User: The target is 6-carboxy-5,6,7,8-tetrahydropterin synthase, and the binder is a 63-residue minibinder. What does the site look like?

Target: MHWKISKEFEFCYGHRVWSQTLDAEFSLDSCLKCRHLHGHQGKILVYLEAHELKDGMVTDFKHLNWFKQFIDDVLDHKFILDLNDPLFSTLLPKIEKSELIKFDENFYLVDLTKFKDEENHIKELYEGYVIVDFVPTSENLSAWFLKIVQKKMDKLNIKVSHVEFLETPKSKSTFYA

Starting binder: MTLEEIMKKYPNHVLVSMQMTKEYDRYILYQKGTYDGTIVIVIYDKKGKVKKIIIEKASDEDN

The two are predicted to dock like this:
């Protein structure tokens, strides 16, 4: 017997998919709009599973409350920028790699201590970026969200099945544990 | 105590969130390098005085 439960998480983000082009042999570049700076209201569904219930449950849903907090603190209303994006230095012209703090599962935040003398508008701008080391496609984001969730939930001995990420109401990417 | 002084008191934490409202300013610091460590939340009144400092784990507690 096999049970699954899920919890839904929403957030708003900006991104660009800078590497998306079609094969030059067969195509016009129809992916220009994906390379613009743009945003979505995204939705993440986290699926947990068990082969046996404890106290009639797969687990208590409150064990995912940390993920809501993580989304609200780190992702919501942020721009997700690939470290390797050709526009990185254009968008963040004062930010060098030494001014980034790397977190587990390969994301980076600007070290604001190195900009303490800046105007608040500038510090707010820098705080508004989450930097990753992959092209932030729906597929790569879904994989990244799974890795984030799985690392924490593994420490709690709670099995993650998969993540669904809806970049728009009509488009979904799924990544399996 | 200023935000700069708090960040010096918690040198292994980094600022991840800033929320400025009409009533307060709220700052959230994560332990450097992890989203699964201690979280420091600092709330200032609009005159810049610390109203509250909360220290908690990034756990399954309600937000």
């Amino acid at each position: 017997m096999h049970w699954k439960i899920s919890k839904e998480f929403e957030f708003c983000y900006g991104h660009r998919v800078w590497s998306q082009t079609l094969d030059a042999e067969f195509s016009l570049d129809s992916c220009l709009k994906c390379r613009h700076l743009h945003g979505h209201q995204g939705k993440i569904l986290v699926y947990l599973e068990a082969h046996e219930l404890k106290d009639g449950m797969v687990t208590d849903f409150k064990h995912l409350n940390w993920f809501k907090q993580f989304i609200d603190d780190v992702l919501d209303h942020k721009f997700i920028l690939d470290l390797n994006d050709p526009l990185f230095s254009t968008l963040l012209p004062k930010i060098e790699k030494s001014e980034l703090i790397k977190f587990d599962e390969n994301f980076y935040l600007v070290d604001l201590t190195k900009f303490k003398d800046e105007e608040n508008h500038i510090k707010e701008l820098y705080e508004g970026y989450v930097i990753v080391d992959f092209v932030p496609t729906s597929e790569n984001l879904s994989a990244w969200f799974l890795k984030i969730v799985q690392k924490k939930m593994d420490k709690l001995n709670i099995k993650v099945s998969h993540v669904e990420f809806l970049e728009t109401p009509k488009s979904k990417s799924t990544f399996y544990a | 105590m200023t935000l700069e002084e708090i960040m010096k008191k918690y040198p292994n934490h980094v600022l991840v969130s800033m929320q400025m409202t009409k009533e307060y300013d709220r700052y959230i610091l994560y332990q450097k390098g992890t989203y699964d460590g201690t979280i420091v939340i600092v709330i200032y009144d609009k005159k810049g005085k610390v109203k509250k400092i909360i220290i908690e784990k990034a756990s399954d507690e309600d937000n």

Advisor: The site spans helices, strands and loops. It combines hydrophobic target residues, including Phe70, Val74, Phe103, Leu109 and Leu112, with charged ones such as Asp73, Lys116, Glu127 and Lys152. All structures and binding outcomes here are computed, not measured. Each step is compared with the parent, the best design so far.

User: What does Q31V do? Binder Gln31, in strand 2, only grazes target Phe103.

Advisor: It ranks about the same, so the parent stays. Valine also just brushes Phe103, suggesting that the glutamine amide contributes little here.

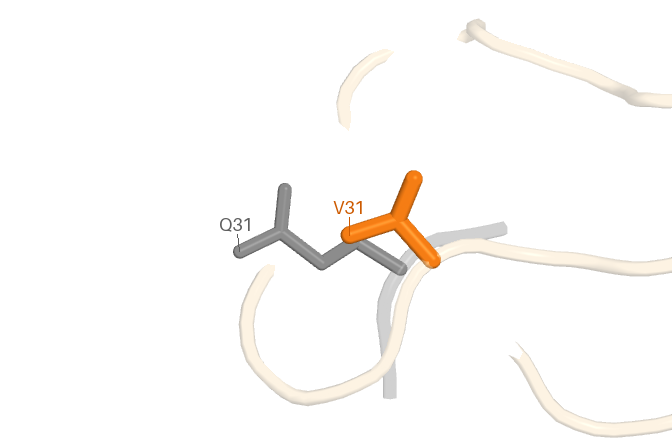
Q31V, with the old side chain gray and the new one orange; target residues, blue in close-ups, are too distant to appear here. In every panel, a dashed line is a polar contact in that particular model; the discussion ignores those that don't recur across predictions.

User: Binder Val16, in strand 1, rests against target Leu109. What about V16H?

Advisor: The variant is far less likely to bind, by the model, and is dropped. No reliable pose emerges. A larger, polar ring probably fits poorly where valine meets leucine.

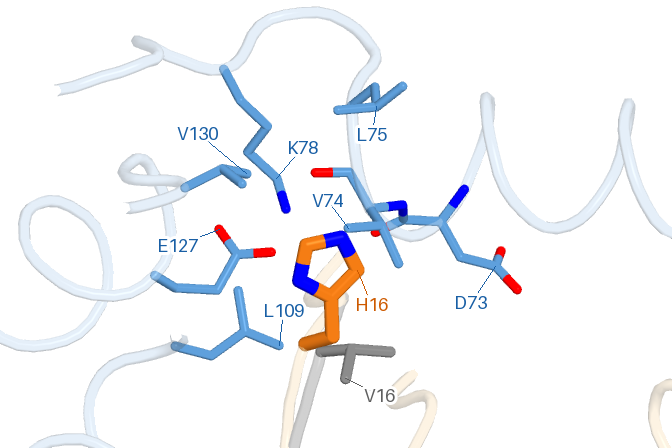
V16H laid onto the parent's pose, near target Val74, Leu75 and Leu109.

User: And Y35D? This binder loop tyrosine contacts target Trp66, Phe70, Asp104, Glu105, Phe107 and Ile148, and hydrogen-bonds to the Ile148 backbone.

Advisor: It ranks far worse, and the binder cannot be placed with confidence. Aspartate presumably loses the ring's broad packing while bringing negative charge near acidic target residues.

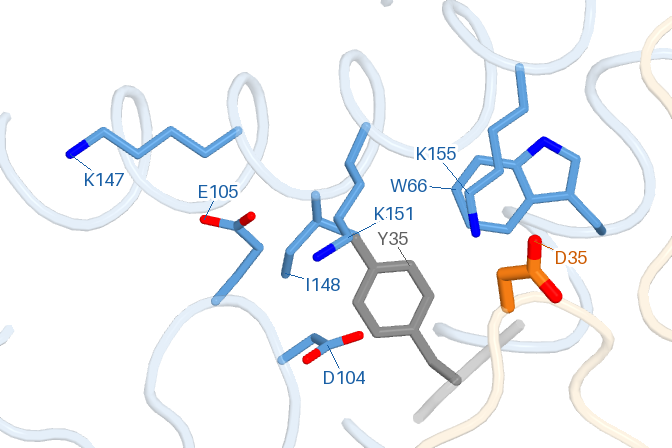
Y35D laid onto the parent's pose, near target Trp66, Asp104, Glu105 and Ile148.

User: Binder Tyr30, in strand 2, lies against target Val74 and Phe103. How does Y30F fare?

Advisor: The predicted effect is neutral, and tyrosine stays. Phenylalanine keeps both contacts and also reaches target Asp73 and Leu109, so the hydroxyl appears dispensable.

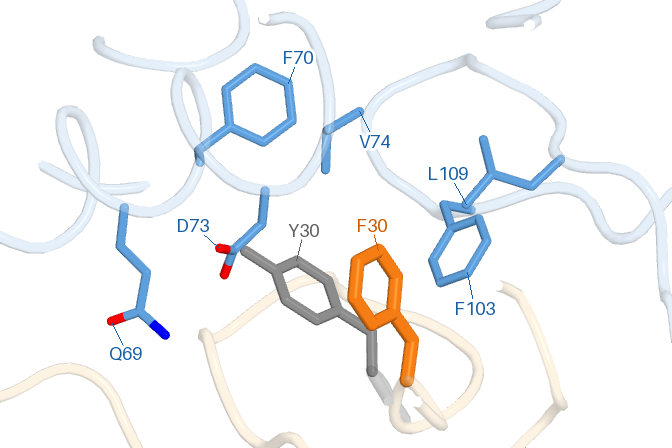
Y30F among target Asp73, Val74, Phe103 and Leu109.

User: What about D62N, at a binder loop position with no lasting target contact?

Advisor: The ranking hardly moves, so it is not kept. Asparagine finds no steady partner either, which may be why removing the charge matters little.

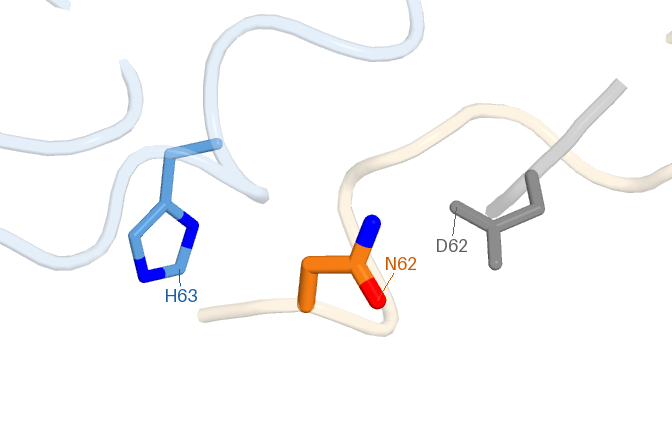
D62N near target His63, with the old binder laid onto the new pose.

User: Binder Leu15, in strand 1, touches target Leu112. What follows from L15K?

Advisor: It ranks level with the parent, which is retained. Lysine forms a salt bridge with target Glu127, but binder Met18 loses its backbone hydrogen bond to that residue, and binder Glu4 loses its bridge to target Lys116. The gains and losses may cancel.

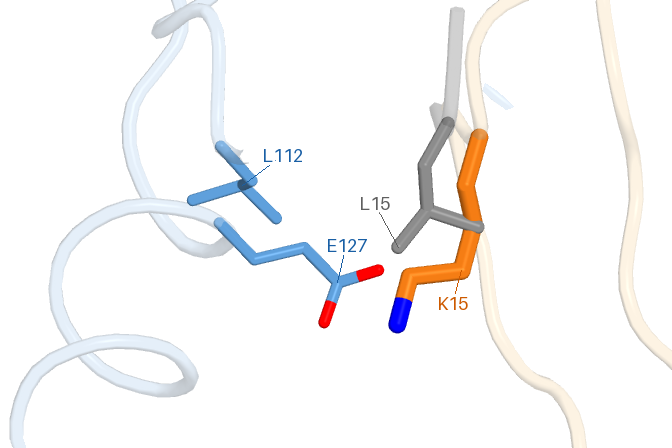
L15K beside target Leu112 and Glu127.

User: What does V16R do to the binder valine that meets target Leu109?

Advisor: This is expected to be a far weaker binder, with no dependable pose. As with histidine, the likely trouble is a large polar side chain in a snug hydrophobic spot.

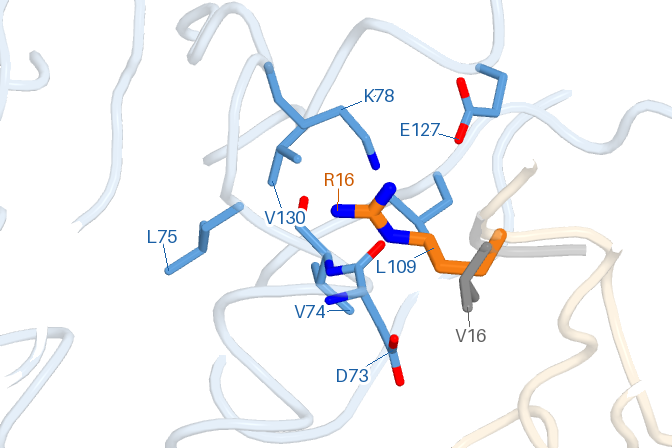
V16R laid onto the parent's pose, near target Val74, Lys78 and Leu109.

User: Binder Glu4, in helix 1, forms a salt bridge with target Lys116. And E4D?

Advisor: It ranks better and becomes the parent. Aspartate makes the same bridge, so that contact alone does not explain the gain. A shorter side chain might give up less freedom on pairing.

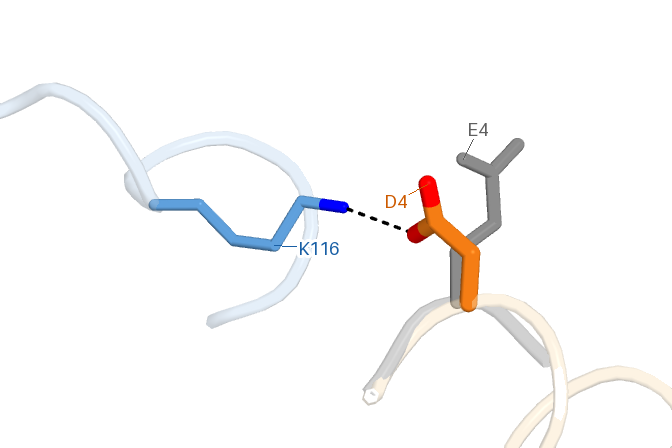
E4D beside target Lys116, with the old binder laid onto the new pose.

User: In this parent, binder Tyr30 contacts target Phe103 and Leu109 and hydrogen-bonds to the Asp73 backbone. What about Y30E?

Advisor: The predicted effect is strongly negative, and the pose is uncertain. Since phenylalanine is tolerated, the likely cost is trading an aromatic ring for a charge against hydrophobic neighbors.

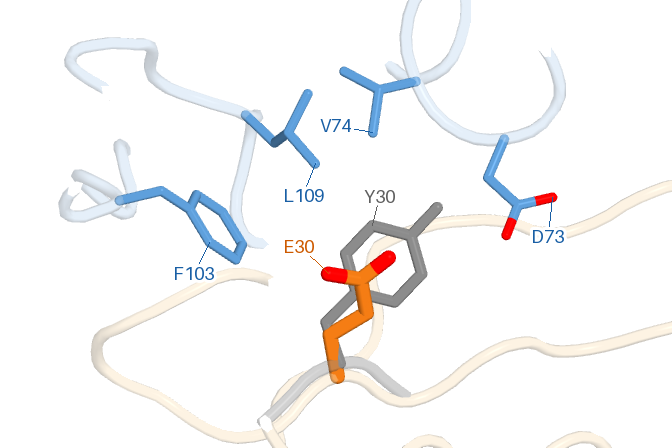
Y30E with target Asp73, Val74, Phe103 and Leu109.

User: Binder Met18, in strand 1, nestles against target Leu112, Lys116 and Lys123, and its backbone bonds to Glu127. How does M18Y compare?

Advisor: It is inferior by the score. Tyrosine keeps the backbone bond and Lys123 and reaches target Asn120, but leaves Leu112 and Lys116. Flexible methionine probably follows this surface better than a rigid ring.

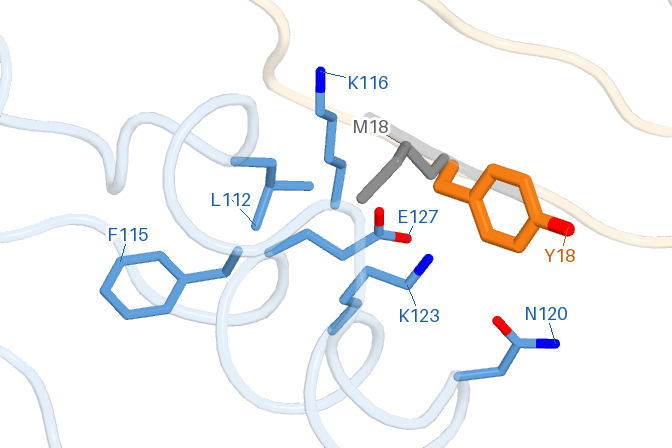
M18Y among target Leu112, Lys116, Asn120, Lys123 and Glu127.

User: What happens with Q31W, where the binder glutamine lightly touches target Phe103?

Advisor: It ranks far worse, although tryptophan packs against target Val74 and Phe103. Binder Asp36 loses its salt bridge to target Lys152. The bulky ring may disturb the nearby loop, but the contacts do not clearly explain so large a drop.

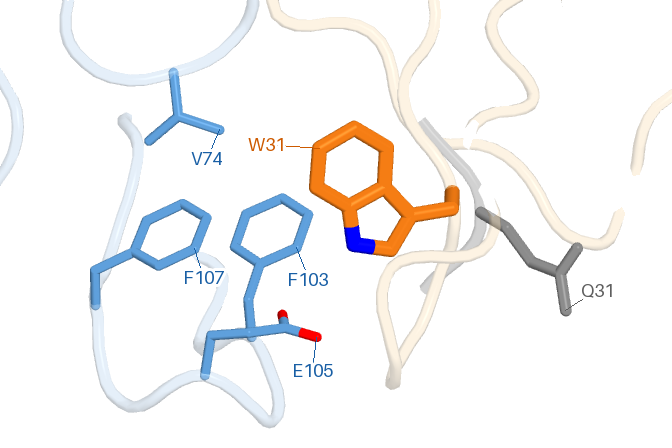
Q31W with target Val74, Phe103, Glu105 and Phe107.

User: Binder Glu56, in strand 4, just skims target Gln69. What does the charge reversal E56K do?

Advisor: The variant is more likely to bind, by the model, so E56K joins E4D in the parent. Lysine also only skims Gln69, leaving the gain unexplained by contacts. Longer-range electrostatics is one possibility.

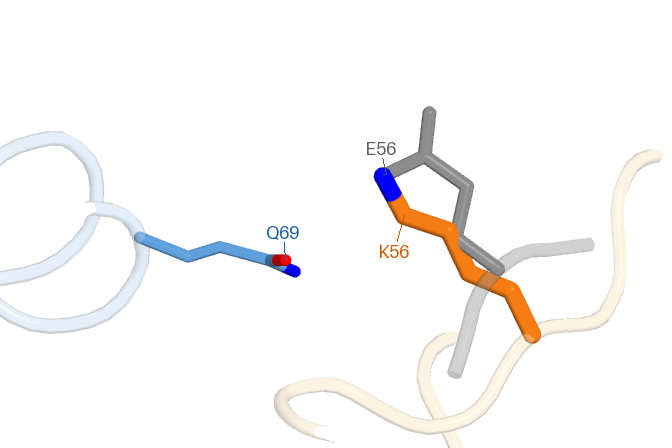
E56K beside target Gln69.

User: Binder Tyr35 now sits against target Gln69, Phe70, Asp73 and Val74. It hydrogen-bonds to Asp73, to the Gln69 backbone and, through its own backbone, to Glu105. What about Y35H?

Advisor: This step is far inferior by the score. Histidine retains most of those contacts but loses both the packing and the bond with Gln69. The site seems to need tyrosine's reach and larger ring.

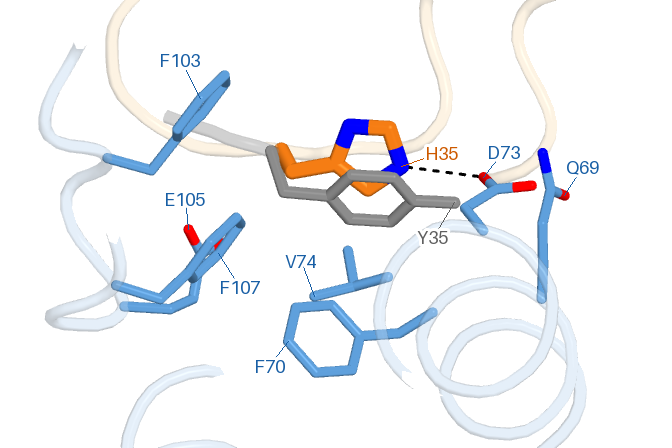
Y35H among target Gln69, Phe70, Asp73, Val74 and Glu105.

User: Binder Asp36, in the same loop, pairs with target Lys152. And D36N?

Advisor: The predicted effect is negative. Asparagine hydrogen-bonds to target Glu105 in place of the salt bridge, and binder Met18 and Met20 lose some packing. Since the shape is nearly unchanged, the missing charge is the likely cause.

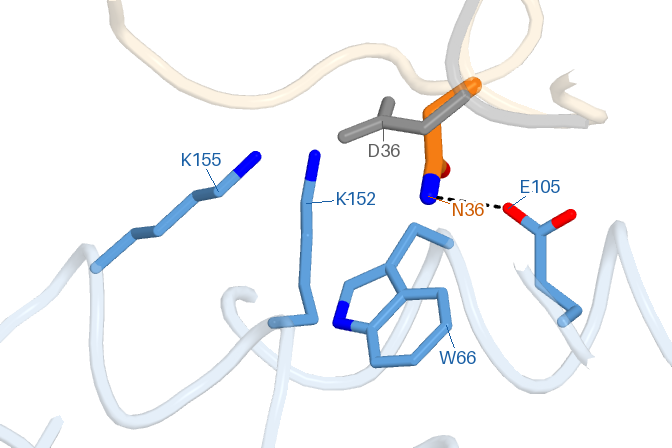
D36N with target Trp66, Glu105, Lys152 and Lys155.

User: Binder Ser59, in a loop, hydrogen-bonds to target Lys152. How does S59G fare?

Advisor: It is expected to be a stronger binder and is carried forward. Glycine gives up that bond and only brushes target Trp66 and Gln69, but binder Tyr35 and Asp36 now pack against Trp66, with Asp36 also hydrogen-bonding to it. Removing the side chain may let their loop settle closer.

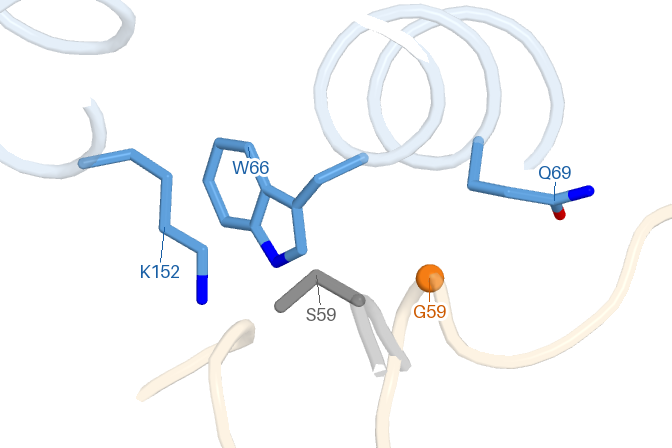
S59G near target Trp66, Gln69 and Lys152.

User: Binder Gly33, in a loop, shares a backbone-to-backbone hydrogen bond with target Asp104. What does G33A do?

Advisor: It ranks far worse. The bond disappears, and alanine makes only glancing contact with target Phe103, Asp104 and Glu105. Binder Tyr35 also loses its hold on target Phe70 and the Gln69 backbone. The loop probably needs glycine's small size or unusual backbone angles.

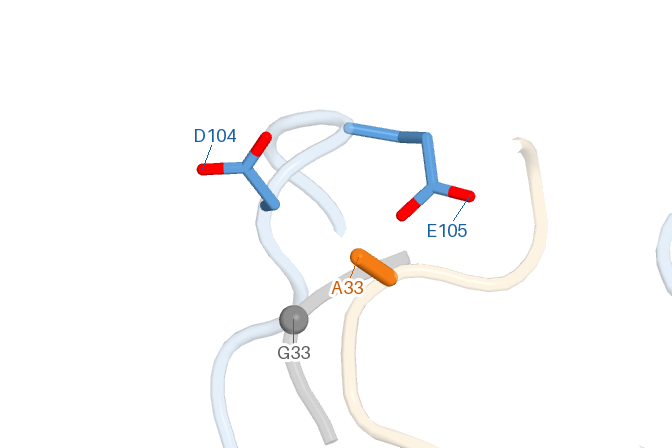
G33A beside target Asp104 and Glu105, with the old binder laid onto the new pose.

User: Binder Met7, in helix 1, leans on target Thr113. What about M7F?

Advisor: By the model, it is less likely to bind. Phenylalanine touches target Leu112 as well as Thr113, but the pose shifts. Binder Asp4 loses its salt bridge to target Lys116, and binder Leu15 its backbone bond to Leu112. Accommodating the ring apparently costs more than it adds.

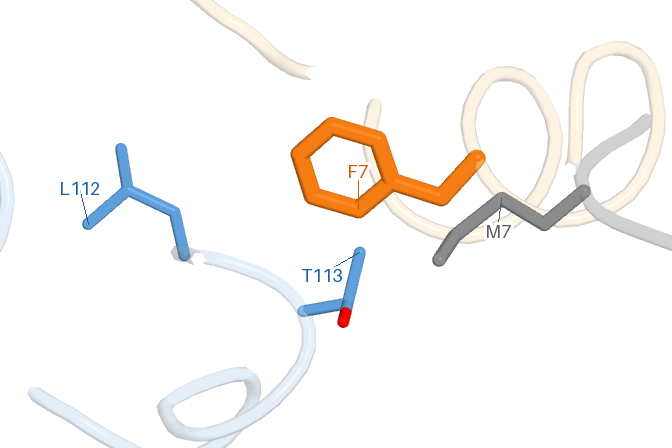
M7F against target Leu112 and Thr113.

User: And E61T, where a binder loop glutamate scarcely reaches target Gln69?

Advisor: It is about equal by the score, so the parent stands. Threonine rests against Gln69, but this contact seems to add little.

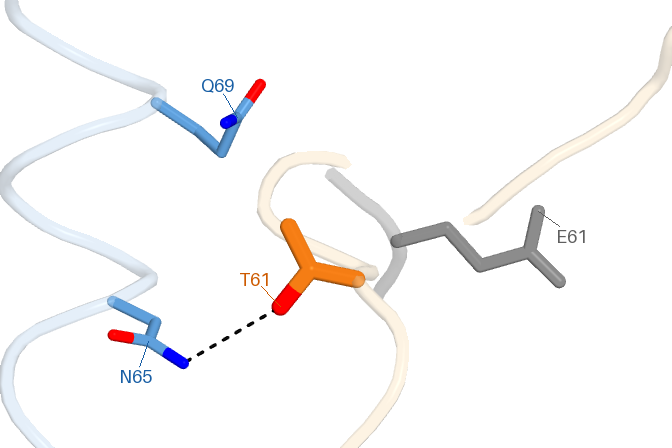
E61T near target Asn65 and Gln69.

User: Which design is best overall?

Advisor: The one carrying the replacements E4D, E56K and S59G. It ranks far better than the start, and its predicted interface is confident.

Final binder: MTLDEIMKKYPNHVLVSMQMTKEYDRYILYQKGTYDGTIVIVIYDKKGKVKKIIIKKAGDEDN

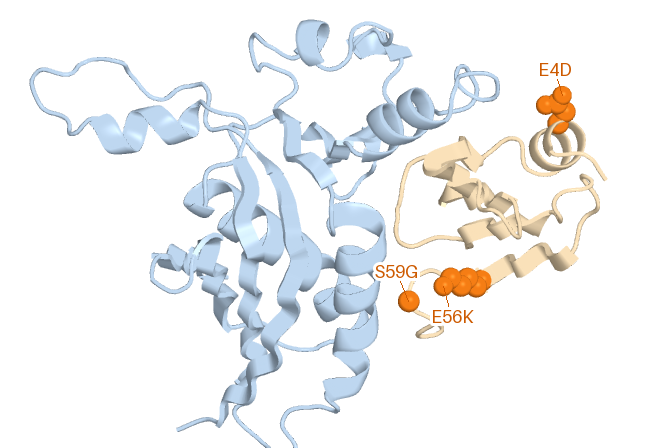
The final complex, with the target pale blue, the binder pale orange and side chains that differ from the start as orange spheres.

User: What does this target want from a binder?

Advisor: The predictions favor a binder loop with Gly33 bonded to the backbone of target Asp104, Tyr35 spread over target Trp66, Phe70, Asp73 and Val74, and a negative Asp36 facing target Lys152 and Lys155.

On the binder's strands, they favor compact, hydrophobic Val16 against target Leu109, tyrosine or phenylalanine at position 30 against target Phe103, and flexible Met18 against target Leu112. In helix 1, aspartate is preferred to glutamate at position 4, opposite target Lys116, and methionine to phenylalanine at position 7. Binder Lys56 and Gly59 are favored too, perhaps indirectly, since they hardly touch the target.

The predictions argue against large polar residues at binder position 16, an acid at 30, bulky rings at 7, 18 or 31, even a methyl group at 33, smaller polar residues at 35, and loss of the charge at 36. Added contacts alone do not ensure a better ranking, especially when existing ones are disturbed.